# Reading a minibinder interface, swap by swap

The target is a polymerase beta nucleotidyltransferase domain-containing protein from the Parcubacteria group: MIEEQYLTKLKSLIEQKIGKEPVKIFIYGSSLERDNFRDIDLGIEGQLSARQISELREYFEESTFPYQIDIIDFNQVSPDFKKEVLNSKMLWIKN

The starting design is a 72-residue minibinder: SLAGVEPLLEQVEAVAERLSPEDRASLEELGEALAEDWEAYKKSGKHENPVEINFRKVQKRIERFERKLEEQ

The site centres on the target's acidic Glu61 and Glu62, at the end of a helix, and the following loop from Ser63 to Gln68, with Arg38 nearby. The binder's third helix runs along this stretch, while its second helix meets the target's Thr64.

All structures and outcomes here come from computational prediction and assessment of the interface, not from measurement. Each trial alters the best binder so far, called the parent sequence.

## Along the third helix

Trial 1. Is the design a worse binder with histidine in place of Arg64?

Result: Yes, it is predicted to bind far worse. The parent's Arg64 forms a salt bridge with target Glu62, whereas the variant cannot be placed reliably on the target. Histidine is shorter and mostly uncharged, so it probably cannot sustain that pairing.

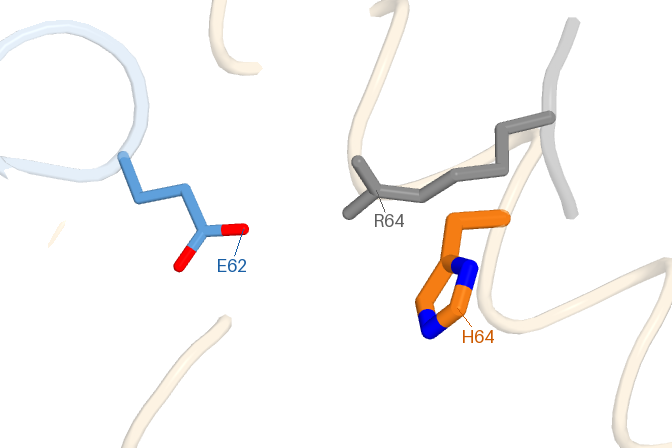
Histidine (orange) in place of the binder's Arg64 (gray), with the target's Glu62 in blue. In every panel, a dashed line is a polar contact in that particular model; the text follows the consensus of the predictions, so the two can differ.

Trial 2. Would aspartate in place of Asn54, together with glutamate in place of Arg56, tighten or loosen the grip on the target?

Result: Loosen it, the prediction says. The binder's Asn54 hydrogen-bonds to the backbone of target Thr64 and rests against Pro66, while its Arg56 pairs with target Glu61 and hydrogen-bonds to Gln68. The variant has no dependable bound structure. Added negative charge near an acidic patch is a plausible cause, though neither swap can be blamed alone.

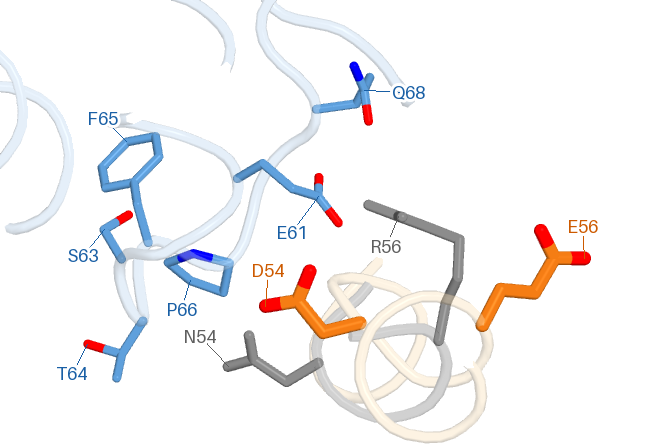
Aspartate in place of Asn54 and glutamate in place of Arg56, overlaid on the parent's pose beside target Glu61, Thr64, Pro66 and Gln68.

Trial 3. What happens to target engagement with glutamine in place of Pro50 and valine in place of Ile53?

Result: Much stronger engagement is predicted. Both positions keep their contacts with the target's Pro66 and Tyr67. Gln50 adds a hydrogen bond to that tyrosine, and the smaller Val53 no longer touches target Gln68. The new bond, an easier fit or both may be responsible. Both swaps enter the parent sequence.

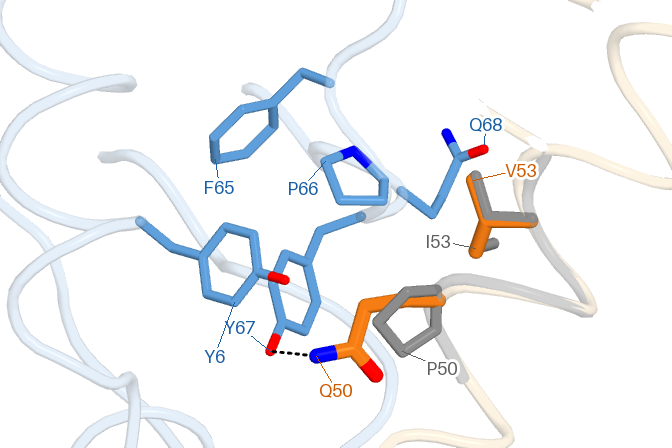
Glutamine in place of Pro50 and valine in place of Ile53, with target Tyr6, Pro66, Tyr67 and Gln68.

Trial 4. What is the binding outcome of tyrosine in place of Lys57?

Result: A large predicted reduction. The binder's Lys57 lies against target Glu61 and hydrogen-bonds to the backbone of Phe60, Ser63 and Phe65. With tyrosine, the binder's placement becomes uncertain. Lysine's compact, charged tip can serve several backbone carbonyls at once, which a bulky ring with one hydroxyl is unlikely to match.

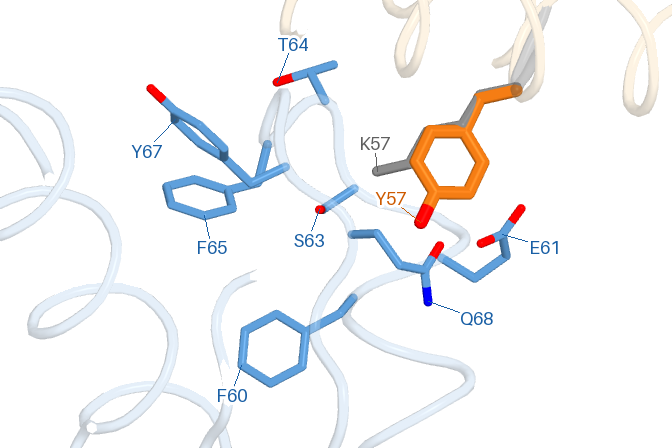
Tyrosine in place of Lys57, overlaid on the parent's pose among target Phe60, Glu61, Ser63 and Phe65.

Trial 5. Would leucine in place of Val53 help or hurt the interaction?

Result: Hurt, and badly, in the model. Val53 sits against the target's Pro66 and Tyr67, but no convincing complex emerges with leucine. Both side chains are hydrophobic, so leucine's greater reach and different branching are the likely trouble.

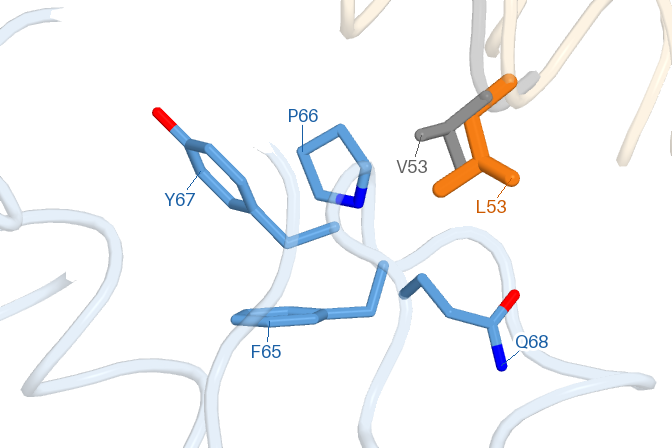
Leucine in place of Val53, beside the target's Phe65, Pro66, Tyr67 and Gln68.

Trial 6. Does the design bind worse than its parent with glutamate in place of Arg64?

Result: Yes, it is expected to bind far worse. The swap removes the salt-bridge partner of target Glu62 and leaves no trustworthy binding arrangement. Like charges may repel here, but histidine also fares poorly, which suggests that losing the long, positive arginine is costly in itself.

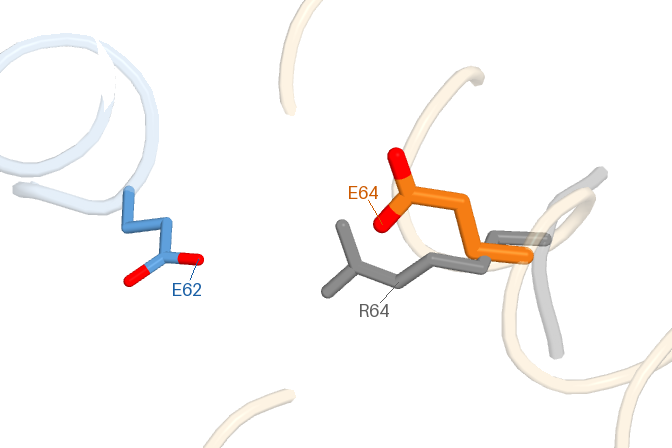
Glutamate in place of Arg64, with the target's Glu62.

## Around the target's Thr64 and Pro66

Trial 7. Would histidine in place of Leu30, on the second helix, tighten or loosen the grip?

Result: Loosen it greatly, by prediction. Leu30 leans on the target's Thr64. Histidine keeps that contact, also touches target Ser63, and hydrogen-bonds to the backbone of Glu62 and Ser63. These added contacts do not explain the decline, although partly burying a polar ring may cost more than its bonds return.

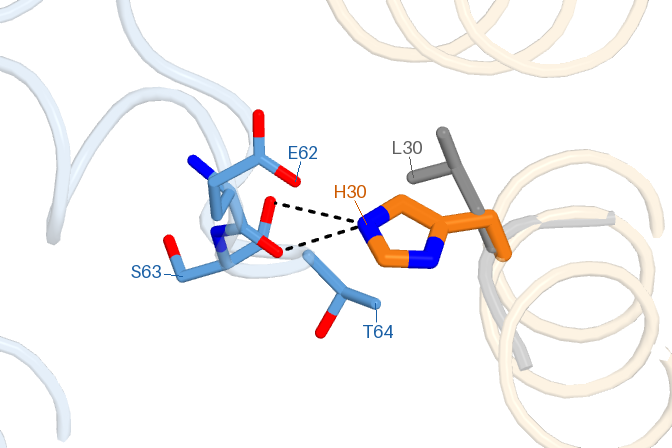
Histidine in place of Leu30, with the target's Glu62, Ser63 and Thr64.

Trial 8. How does target engagement respond to leucine in place of Asn54?

Result: Stronger engagement is predicted. This third-helix position gives up its hydrogen bond to the backbone of target Thr64, and now nestles against that threonine as well as Pro66. Nonpolar packing seems to suit the threonine's methyl group and the proline ring better than an amide does. Leu54 is carried forward.

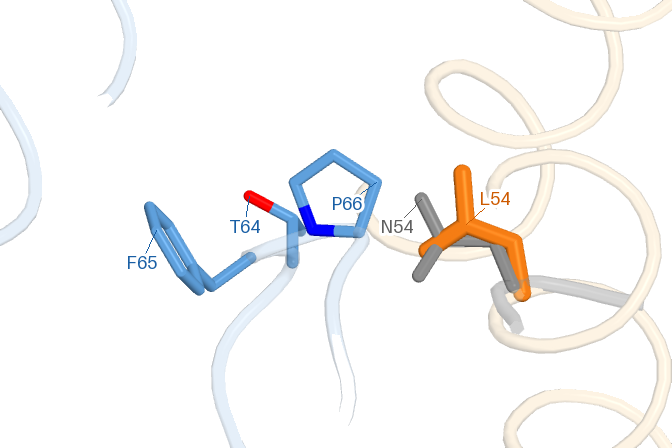
Leucine in place of Asn54, with the target's Thr64, Phe65 and Pro66.

Trial 9. What does isoleucine in place of Ala33 do to binding?

Result: A large computed reduction. Either side chain reaches target Thr64 from the second helix, but with isoleucine the binder's Leu54 loses its own contact with that threonine. The added bulk probably crowds a space that the two helices share.

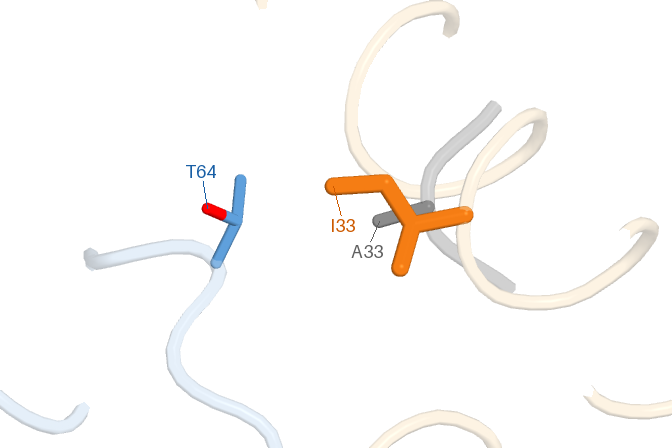
Isoleucine in place of Ala33, beside the target's Thr64.

Trial 10. Would proline in place of Gln50 and isoleucine in place of Val53 help or hurt, now that Leu54 is present?

Result: Hurt, by a wide predicted margin. Pro50 still touches the target's Pro66 and Tyr67 but offers no hydrogen bond, and Ile53 keeps Pro66 while losing Tyr67. The glutamine and valine pair is again preferred, though their separate contributions remain unresolved.

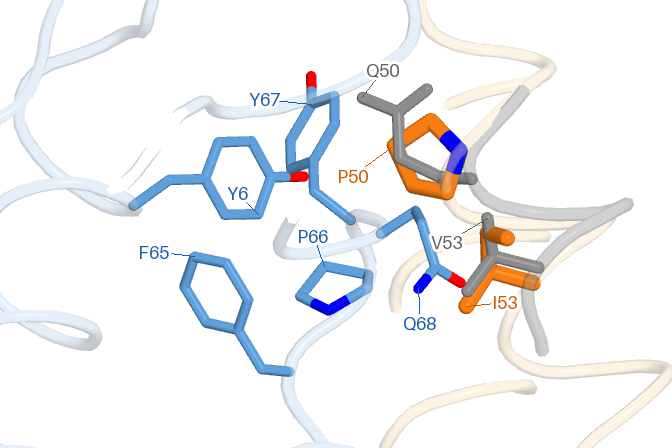
Proline in place of Gln50 and isoleucine in place of Val53, with target Tyr6, Pro66, Tyr67 and Gln68.

Trial 11. Is the design a worse binder with serine in place of Leu30?

Result: Yes, its modelled binding is far worse. Serine only grazes the target's Thr64. Elsewhere, the binder's Asn49 moves its hydrogen bond from the backbone of target Arg38 to that of Phe37, and its Gln50 gains one to target Tyr6. Since both a small and a large polar residue do poorly at position 30, leucine's hydrophobic character probably matters.

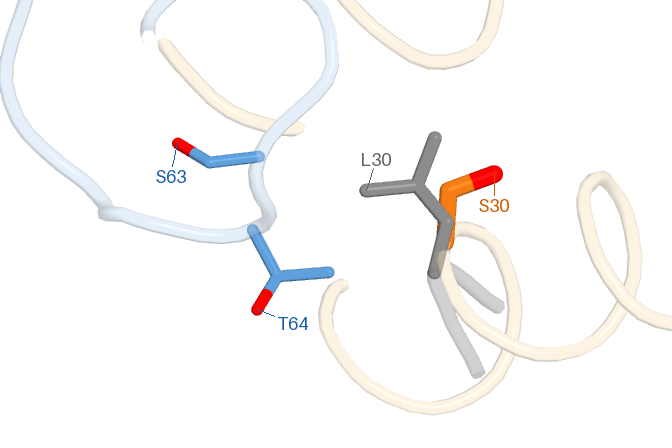
Serine in place of Leu30, with the target's Ser63 and Thr64.

## Across the second and third helices

Trial 12. Would valine in place of Ala33, with asparagine in place of Arg56, tighten or loosen the grip?

Result: Loosen it sharply, in the model. Val33 still meets target Thr64, but the binder's Leu54 no longer does. Asn56 makes no lasting contact, giving up arginine's links to target Glu61 and Gln68. The binder's Asn49 again shifts from target Arg38 to Phe37, and its Gln50 bonds to target Tyr6. Crowding and the lost charge could both contribute.

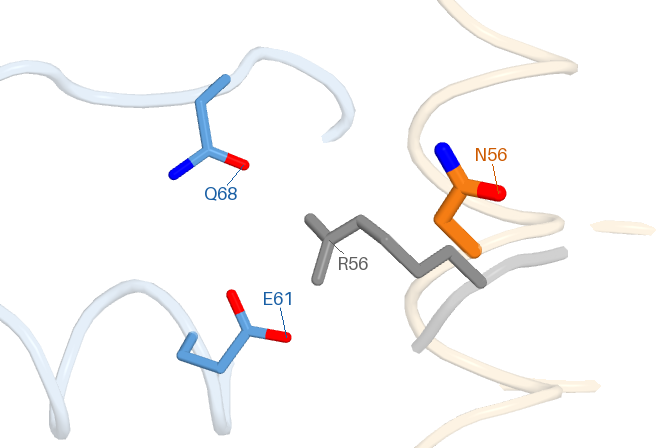
Asparagine in place of Arg56, with the target's Glu61 and Gln68.

Trial 13. What follows for target engagement from isoleucine in place of Ala40?

Result: Engagement is predicted to strengthen. Neither residue at this second-helix position makes steady contact with the target, so the contacts offer no explanation. Better packing within the binder is one possibility. Ile40 joins the parent sequence.

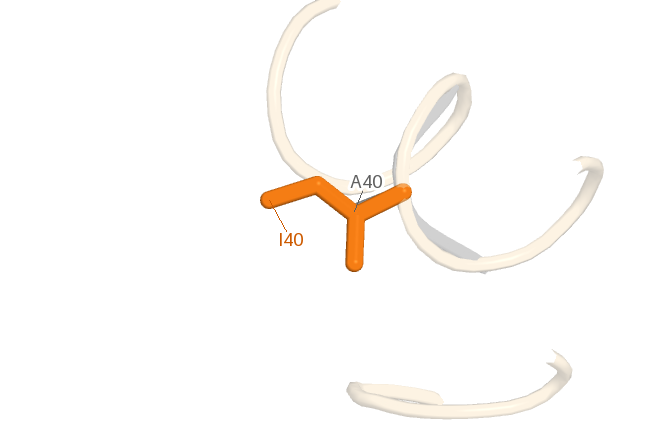
Isoleucine in place of Ala40, with no target residue close enough to be drawn.

Trial 14. What is the binding outcome of methionine in place of Val53?

Result: A large reduction is expected. Methionine retains the contacts with target Pro66 and Tyr67 and extends to Gln68, which loses its hydrogen bond with the binder's Arg56. The binder's His47 picks up target Tyr6, and its Asn49 switches from target Arg38 to Phe37. As with leucine, the longer side chain seems too large for this spot.

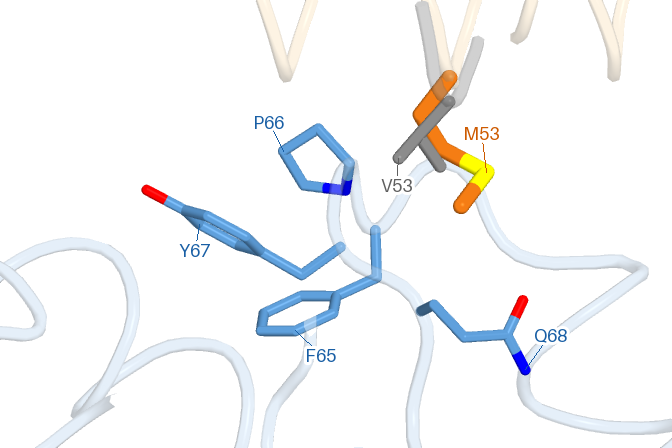
Methionine in place of Val53, beside the target's Phe65, Pro66, Tyr67 and Gln68.

Trial 15. Would phenylalanine in place of Leu54 help or hurt the interaction?

Result: Hurt it greatly, according to the prediction. The ring touches target Phe65 in addition to Thr64 and Pro66. However, the binder's Ala33, Gln50 and Arg61 lose their packing against the target's Thr64, Tyr67 and Glu62, respectively. The ring may prop apart surfaces that leucine lets meet.

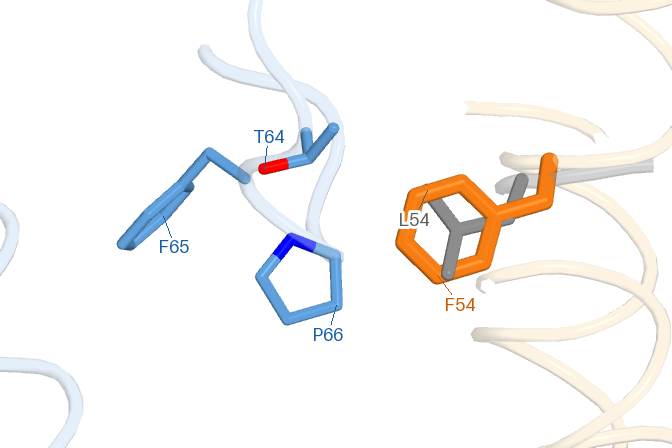
Phenylalanine in place of Leu54, with the target's Thr64, Phe65 and Pro66.

Trial 16. Does the design bind worse than its parent with glutamine in place of Arg56?

Result: Yes, it is predicted to bind worse. Gln56 hydrogen-bonds to target Arg38 instead of engaging Glu61 and Gln68. The binder's Asn49 trades the backbone of target Arg38 for Asn36 and the Phe37 backbone, while its Arg61 gains a bond to the backbone of target Glu61. This lone swap suggests that such hydrogen bonds do not replace arginine's charge pairing, and the parent sequence stands.

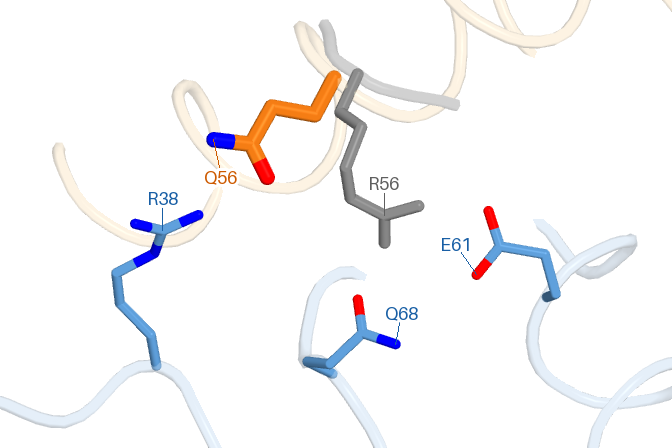
Glutamine in place of Arg56, with the target's Arg38, Glu61 and Gln68.

## The whole interface

The best design overall carries Ile40, Gln50, Val53 and Leu54. Its interface is modelled with confidence, and it is predicted to bind far better than the start.

Its sequence is: SLAGVEPLLEQVEAVAERLSPEDRASLEELGEALAEDWEIYKKSGKHENQVEVLFRKVQKRIERFERKLEEQ

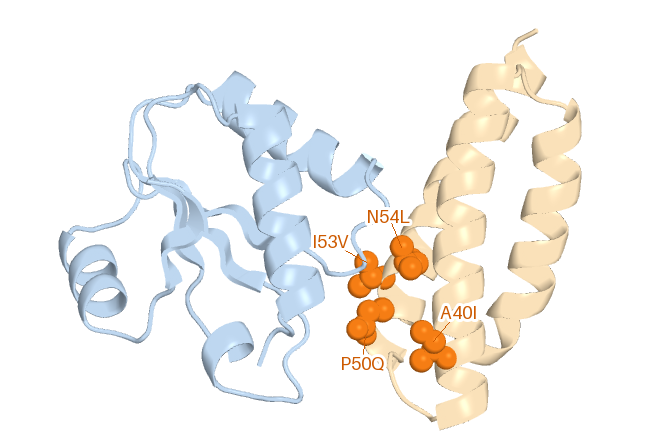
The final complex, with the target pale blue, the binder pale orange and the side chains that differ from the start as orange spheres.

The predictions favor long, positive side chains facing the target's acidic helix end: Arg56 for Glu61, Arg64 for Glu62, and Lys57 for the neighbouring backbone. The binder's Arg61 also pairs with target Glu62, its Asn49 and Glu52 hold target Arg38, and its Glu29 touches target Thr64, although no trial tests these positions.

Along the target's loop, they favor closely sized nonpolar residues: Leu30 and a small Ala33 at Thr64, Leu54 across Thr64 and Pro66, and Val53 at Pro66 and Tyr67, accompanied by a hydrogen-bonding Gln50. Away from the contacts, they prefer Ile40. They argue against removing the binder's positive charges at 56, 57 or 64, making position 30 polar, or adding bulk at 33, 53 or 54, even when the swap brings new contacts.